The target is 3-deoxy-D-manno-octulosonate 8-phosphate phosphatase KdsC from Veillonellaceae.

Target sequence: MRGSRSIKAFFFDVDGTLTSGTLILGTEGEAYKIFHAQDGMALGLAHRMGYITGFITGRTSDIVRVRAEELKVDVLLMGVKNKVQAVAAALEKYRLCWEEVAFMGDDLNDLPLFDKVGIAGSPSNGAPENLKKAEFVSRRAGGSGAAREFIEEILKEQGRWDEAVASFYSEMQEAPARQ

Starting minibinder sequence: RPLSESFREAAREAERRIDEIARKGERPAVSIGYKLDNGIEVLVRMRGDADALRDEFDDFTRFFRALQARR

This is the structural model for those sequences.
């Protein structure tokens, strides 16, 4: 992947990228979302390794807030119509340039970001337009490990994946031996 | 446009909670959430003591203004 060595931030759309794209609605709005545990592990590792992590979504969702907090996501932006403007504001806050951003999104509203970021990625089941334009196409579907593969491959290309895994092992060995 | 007083009150409450936990020798993480007039909802995670939160307050204000700016 071109530019992978400069990546310092990972941003994701949510529905169709961190989830399958299925919306489970009740009478009061969204009822559930289904996330993948391996995506969660990779986002946690990226955070531990000092990457900025962010979720950018056109919807508002208390469920997404819970997931973002659980994974220690640095910035969550919901209800966003202009994703380029929203990410540009976040980059200014974190003193990042567009080349330093990896972004994964699955549908048409993500395409303007694909034109700006250092690495654009799509899940295997993304829209045809996203698949054609993405530099990285995951072998896994949204909500089924696509975000994990995106993060893992970029960290491997930076030579940092083994360090991330070792950092996790060090944390587990320092945990109390008892229950 | 200036951010709401509710944002400033949320930041002050987070500062108080961090001071309480810091007296116990812990380093908590705190998130600040805010709904902008244009319908964007933002949540920013931060870690630090009260001094770090105060230093970051103007940074959050600039960030949230940038998100709110429209043409």
């Amino acid at each position: 992947m071109r530019g992978s060595r400069s990546i310092k931030a990972f941003f994701f759309d949510v529905d169709g990228t961190l989830t399958s794209g299925t919306l489970i609605l009740g009478t009061e709005g969204e009822a559930y979302k289904i996330f993948h545990a391996q995506d969660g592990m990779a986002l946690g590792l990226a955070h531990r390794m000092g990457y900025i992590t962010g979720f950018i979504t056109g919807r508002t969702s208390d469920i997404v807030r819970v997931r973002a907090e659980e994974l220690k996501v640095d910035v969550l932006l919901m209800g966003v119509k202009n994703k380029v403007q929203a990410v540009a504001a976040a980059l200014e806050k974190y003193r990042l340039c567009w080349e330093e951003v990896a972004f994964m999104g699955d549908d048409l509203n993500d395409l303007p970001l694909f034109d700006k970021v250092g690495i654009a990625g799509s899940p295997s089941n993304g829209a045809p337009e996203n698949l054609k334009k993405a530099e990285f196409v995951s072998r896994r579907a949204g909500g089924s490990g696509a975000a994990r593969e995106f993060i893992e491959e970029i960290l491997k290309e930076q030579g940092r994946w083994d360090e991330a895994v070792a950092s996790f092992y060090s944390e587990m060995q320092e945990a109390p031996a008892r229950q | 446009r200036p951010l709401s007083e509710s944002f400033r009150e949320a930041a002050r409450e987070a500062e108080r909670r961090i001071d309480e936990i810091a007296r116990k020798g812990e380093r908590p993480a705190v998130s600040i959430g805010y709904k902008l007039d244009n319908g964007i909802e933002v949540l920013v995670r931060m870690r630090g003591d009260a001094d770090a939160l105060r230093d970051e307050f103007d940074d959050f204000t600039r960030f949230f203004r940038a998100l709110q700016a429209r043409r």

All structures and changes in binding described here are computational predictions, not measurements.

The first design has alanine in place of both Ile40 and Arg45, on the binder's second strand. In silico, its affinity falls far below that of the parent, meaning the best design so far, here the starting sequence. In the parent, Ile40 rests against the target's Val80. Arg45 lies along target residues Lys72, Val73 and Asp74, despite sharing the lysine's charge, and makes a backbone hydrogen bond to Asp74. The variant cannot be placed reliably on the target. Shortening these side chains probably removes packing that steadies the strand, but neither mutation can be blamed alone.

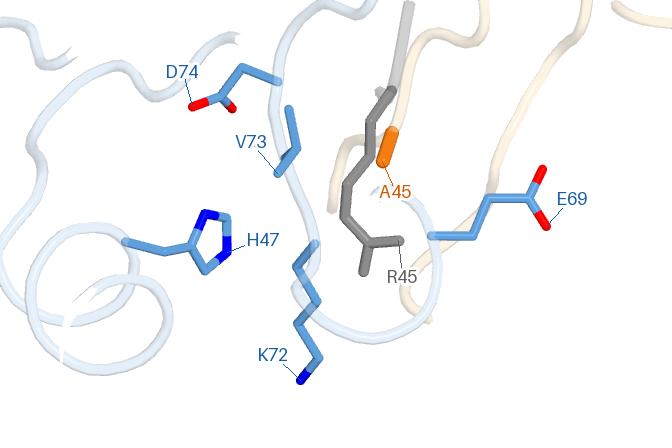
Alanine in place of Arg45, overlaid on the parent's pose, with the old side chain gray, the new one orange, and target residues His47, Glu69, Lys72, Val73 and Asp74 blue. These views use one predicted model apiece and draw its polar contacts as dashes; the description keeps to bonds found in a majority of the models.

Leucine in place of Val42, on the same strand, yields a much looser predicted binder than the parent. Valine sits against the target's Leu77, while the leucine design has no dependable bound structure. Both residues are hydrophobic, so the likely trouble is shape: leucine reaches farther and lacks the beta branching that suits valine to a strand.

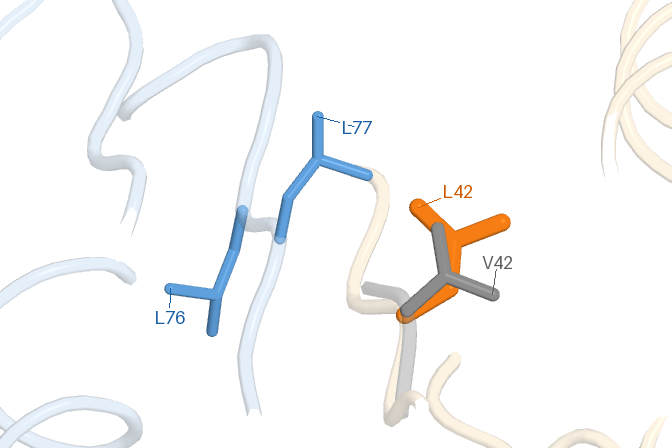
Leucine in place of Val42, with target residues Leu76 and Leu77.

A design with tyrosine in place of Val42 and methionine in place of Leu43 is built from the same parent. It is predicted to be by far the weaker binder. In the parent, Val42 meets the target's Leu77, and Leu43 touches target residues Glu69 and Leu76 while pairing its backbone with that of Leu76. How the variant would bind is uncertain. A bulky tyrosine could crowd the site, as leucine may at position 42, although methionine's share is unknown.

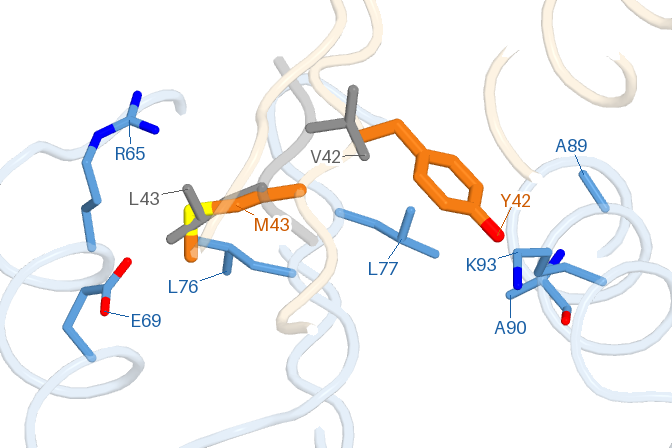
Tyrosine in place of Val42 and methionine in place of Leu43, with target residues including Glu69, Leu76 and Leu77.

For asparagine in place of Ile40, the computed result is a large loss of binding relative to the parent. Isoleucine offers a nonpolar surface to Val80 in a target loop, and with asparagine no trustworthy complex emerges. Together with the earlier design carrying alanine here, this suggests that the position needs a substantial hydrophobic side chain.

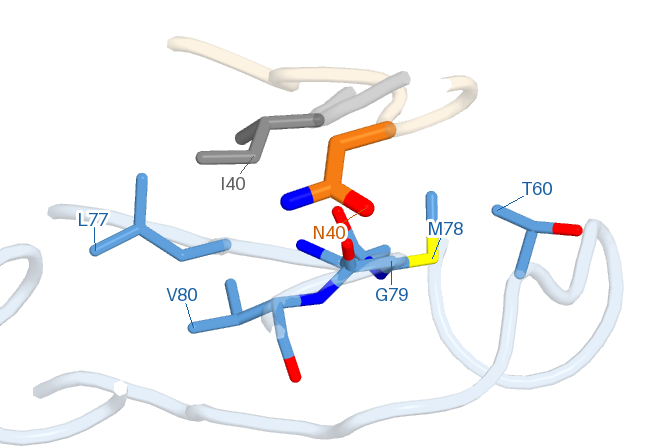
Asparagine in place of Ile40, overlaid on the parent's pose, with target residues Thr60, Leu77, Met78, Gly79 and Val80.

With isoleucine in place of Arg70, in the loop after the second helix, the binder shows a predicted gain in affinity over the parent. Arginine makes a hydrogen bond to the target's Gln85, whereas isoleucine nestles against both Gln85 and Ala86. A compact nonpolar group on this target helix may be worth more than a flexible polar contact that competes with water. This design becomes the parent.

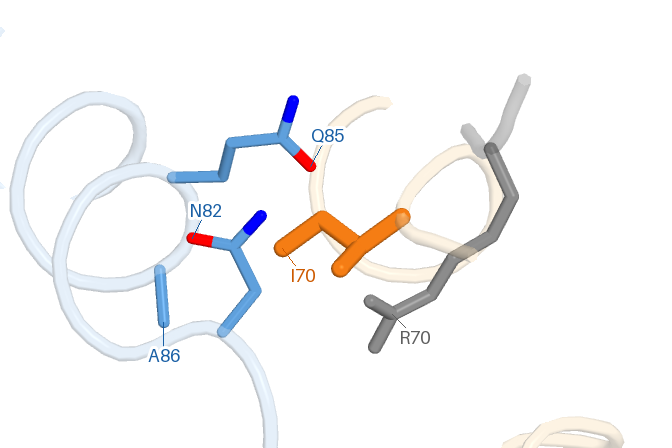
Isoleucine in place of Arg70, with target residues Asn82, Gln85 and Ala86.

The next design puts alanine in place of Leu67, on the binder's second helix. Its modelled affinity declines relative to the parent. Leucine fits among the target's Leu77, Ala86 and Ala89, but alanine keeps no lasting contact with the target. A new backbone hydrogen bond between the binder's Arg71 and the target's Gln85 apparently does not make up for uncovering that hydrophobic patch.

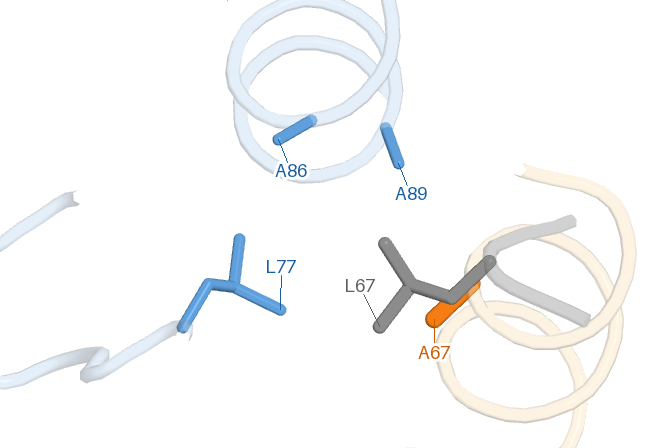
Alanine in place of Leu67, with target residues Leu77, Ala86 and Ala89.

Alanine in place of Pro28 and threonine in place of Phe60, applied together, yield a much tighter predicted binder. Position 28, on the first strand, has no persistent target contact before or after. On the second helix, Phe60 leans on the target's Lys93, and threonine keeps that contact while adding a hydrogen bond to it. The binder's Phe63 also now reaches target Leu77, while its Leu67 leaves target Ala89. A hydroxyl may suit the lysine better than a ring does, and removing proline may make the first strand more regular, but these effects cannot be separated. Both mutations are carried forward.

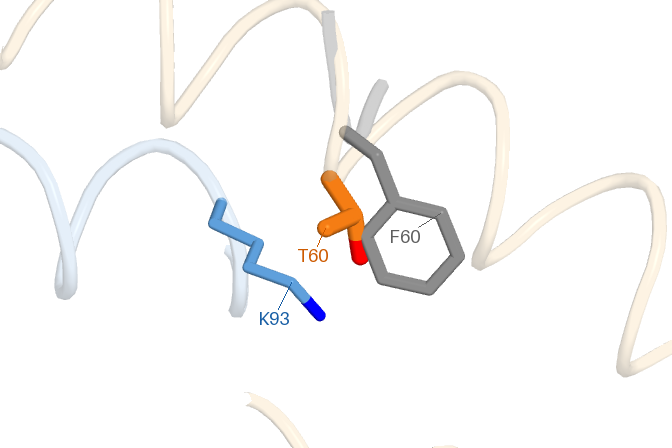
Threonine in place of Phe60, with the target's Lys93.

From this parent comes a design with isoleucine in place of Val44 and asparagine in place of Arg47, both on the second strand. It is expected to be the weaker binder. Val44 touches the target's Lys93, and isoleucine extends that contact to Val75. Arg47 lies against the target's His47, hydrogen bonds to its side chain and backbone, and forms a salt bridge with target Asp74; the shorter, neutral asparagine keeps none of this. The binder's Thr60 also loses its packing against Lys93. The lost arginine contacts plausibly outweigh the extra packing, though neither mutation is tested alone.

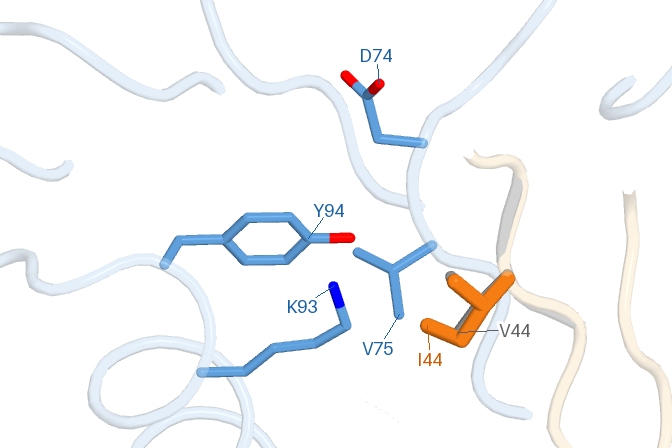
Isoleucine in place of Val44, with target residues Asp74, Val75, Lys93 and Tyr94.

For tyrosine in place of Gly39 and arginine in place of Leu43, the predicted result is a large loss relative to the parent. Gly39 only grazes the target's Thr60, Met78 and Gly79, and tyrosine does no more than brush Met78, Gly79 and Val80. Arginine keeps leucine's packing and backbone bond with target Leu76 and turns the Glu69 contact into a salt bridge. Meanwhile, the binder's Phe63 loses touch with target Leu77. Either larger residue might disturb how the strand sits, and the new salt bridge does not rescue the pair.

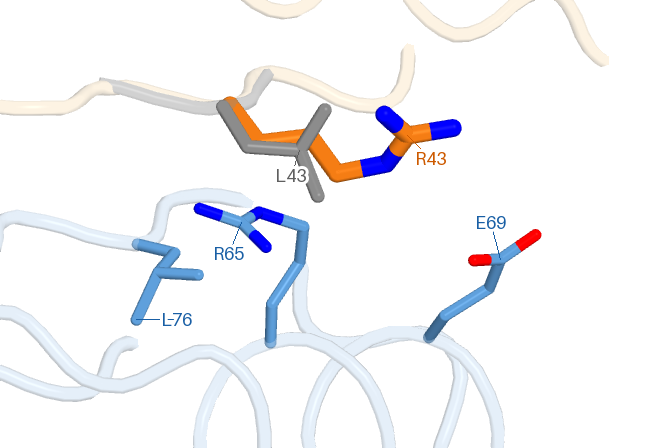
Arginine in place of Leu43, with target residues Arg65, Glu69 and Leu76.

With valine in place of Phe63, on the second helix, the binder shows a steep loss in computed affinity relative to the parent. The ring spans from Val75 and Leu77 on the target's strand to Ala89, Ala90 and Lys93 on its helix, while valine reaches only Ala89 and Lys93. Nearby, binder Asp59 replaces binder Thr60 in packing against Lys93, and binder Leu67 regains Ala89. Valine probably leaves this groove underfilled, and its branching is also poorly suited to a helix.

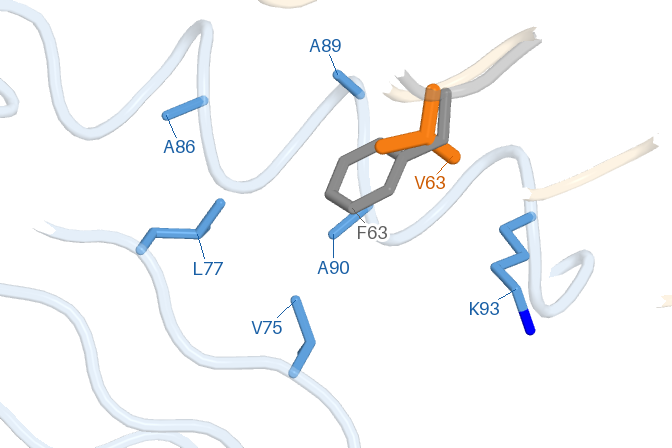
Valine in place of Phe63, with target residues Val75, Leu77, Ala86, Ala89, Ala90 and Lys93.

Another design has glutamate in place of Arg27, in a binder loop. In silico, its affinity is on par with the parent's. Neither side chain engages the target consistently, which may be why reversing the charge matters so little. The parent is retained.

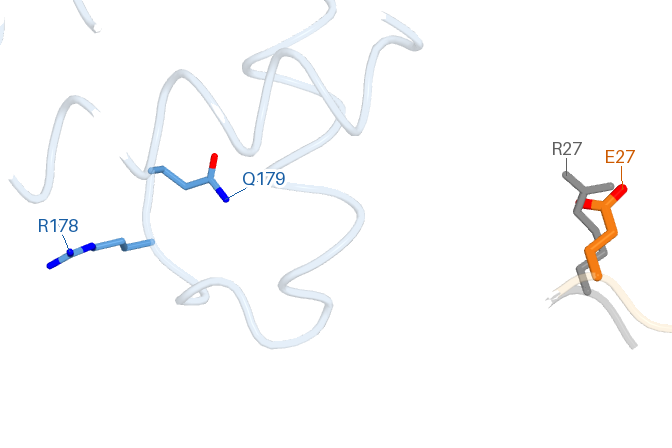
Glutamate in place of Arg27, with target residues Arg178 and Gln179.

Histidine in place of Leu43 and methionine in place of Phe63 yield a binder predicted to be about equivalent to the parent. Histidine keeps the packing and backbone bond with target Leu76 and leans on target Arg65 instead of Glu69. Methionine holds the target's Ala89, Ala90 and Lys93 but misses Val75 and Leu77. Elsewhere on the binder, Glu41 loses its salt bridge to Arg65, Val44 and Thr60 stop packing against Lys93, and Leu67 regains Ala89. These contacts do not readily explain the parity. Perhaps a long, helix-friendly methionine fills enough of the groove, or histidine offsets a loss. Neither mutation is kept.

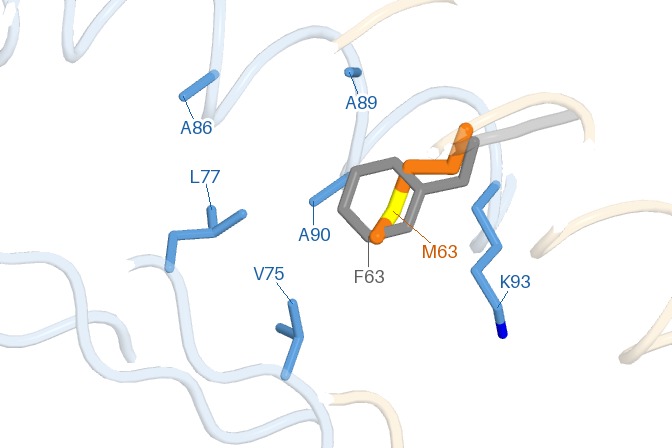
Methionine in place of Phe63, with target residues Val75, Leu77, Ala86, Ala89, Ala90 and Lys93.

A design with arginine in place of Lys24, on the first helix, is built from the same parent. As modelled, it is neither clearly stronger nor weaker. The mutation preserves the charge at a position where neither residue holds on to the target. The binder's Thr60 loses its packing against target Lys93 at no evident cost, and the parent stays unchanged.

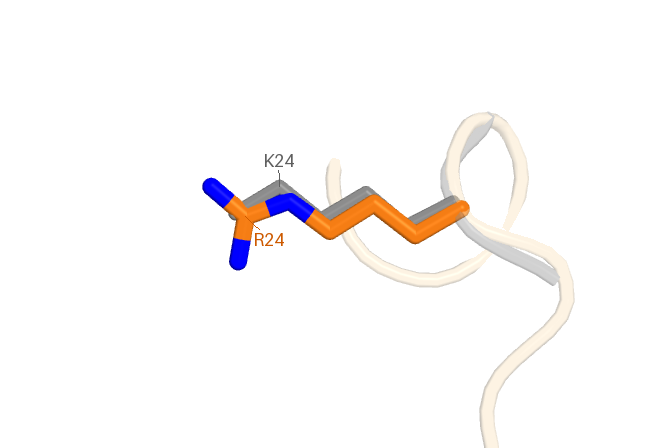
Arginine in place of Lys24, with no target residue near enough to draw.

For alanine in place of Phe64, on the second helix, the computed result is a gain in binding over the parent. Neither residue has a stable target contact, so direct interactions do not account for it. The binder's Leu67 regains target Ala89, and its Thr60 stops packing against target Lys93 while keeping the hydrogen bond. Removing the ring may let the helix settle differently against the target. This design becomes the parent.

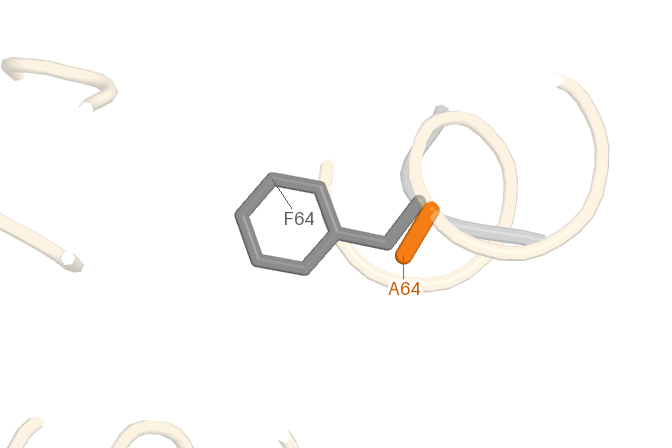
Alanine in place of Phe64, with no target residue close enough to show.

With aspartate in place of Phe63, the binder shows a loss in predicted affinity relative to the new parent. Aspartate still touches the target's Ala89 and Lys93 and hydrogen bonds to the backbone of Ala90, but gives up the ring's packing with Val75, Leu77 and Ala90. The binder's Thr60 also loses its hydrogen bond to Lys93. Like valine, aspartate is probably too short for the groove, and its charge is a poor match for the largely nonpolar lining. The mutation is dropped.

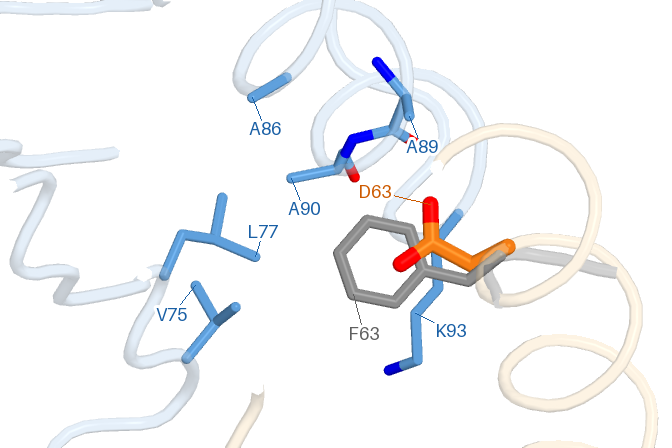
Aspartate in place of Phe63, with target residues Val75, Leu77, Ala86, Ala89, Ala90 and Lys93.

The best design overall carries alanine in place of Pro28, threonine in place of Phe60, alanine in place of Phe64 and isoleucine in place of Arg70. It is predicted to bind far better than the starting design, and its interface is modelled with confidence.

Final sequence: RPLSESFREAAREAERRIDEIARKGERAAVSIGYKLDNGIEVLVRMRGDADALRDEFDDTTRFARALQAIR

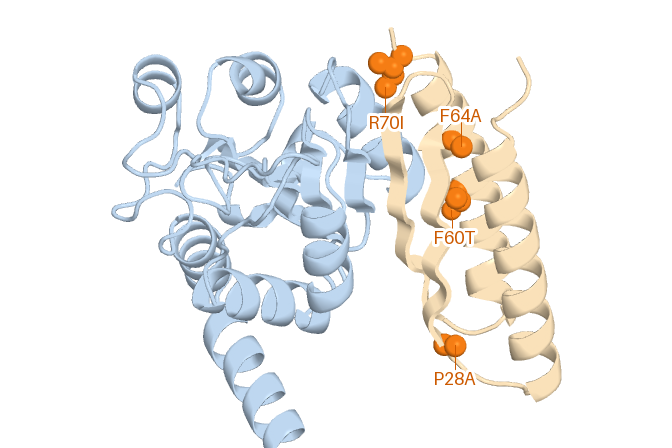
The final complex, with the target pale blue, the binder pale orange, and side chains that differ from the start as orange spheres.

The predictions favor a binder whose second strand pairs with the target's backbone, through hydrogen bonds from binder Glu41, Leu43 and Arg45 to target Met78, Leu76 and Asp74, respectively. On that strand, they favor hydrophobic isoleucine at position 40 against target Val80 and compact valine at 42 against target Leu77. Long polar side chains complete it, with Glu41 forming a salt bridge to target Arg65 and Arg47 reaching target His47. Position 43 has some latitude, since histidine is tolerated alongside methionine at 63.

Along and just beyond the second helix, the predictions favor a large hydrophobic residue at 63 to fill the groove between the target's strand and helix, leucine at 67 against target Ala86 and Ala89, and isoleucine at 70 against target Gln85 and Ala86. They also favor alanine at 64, and threonine at 60, hydrogen bonded to target Lys93, in combination with alanine at 28. They argue against a small polar residue at 40, extra bulk at 42, and short side chains at 63 or 67, while the mutations tried at 24 and 27 make little predicted difference.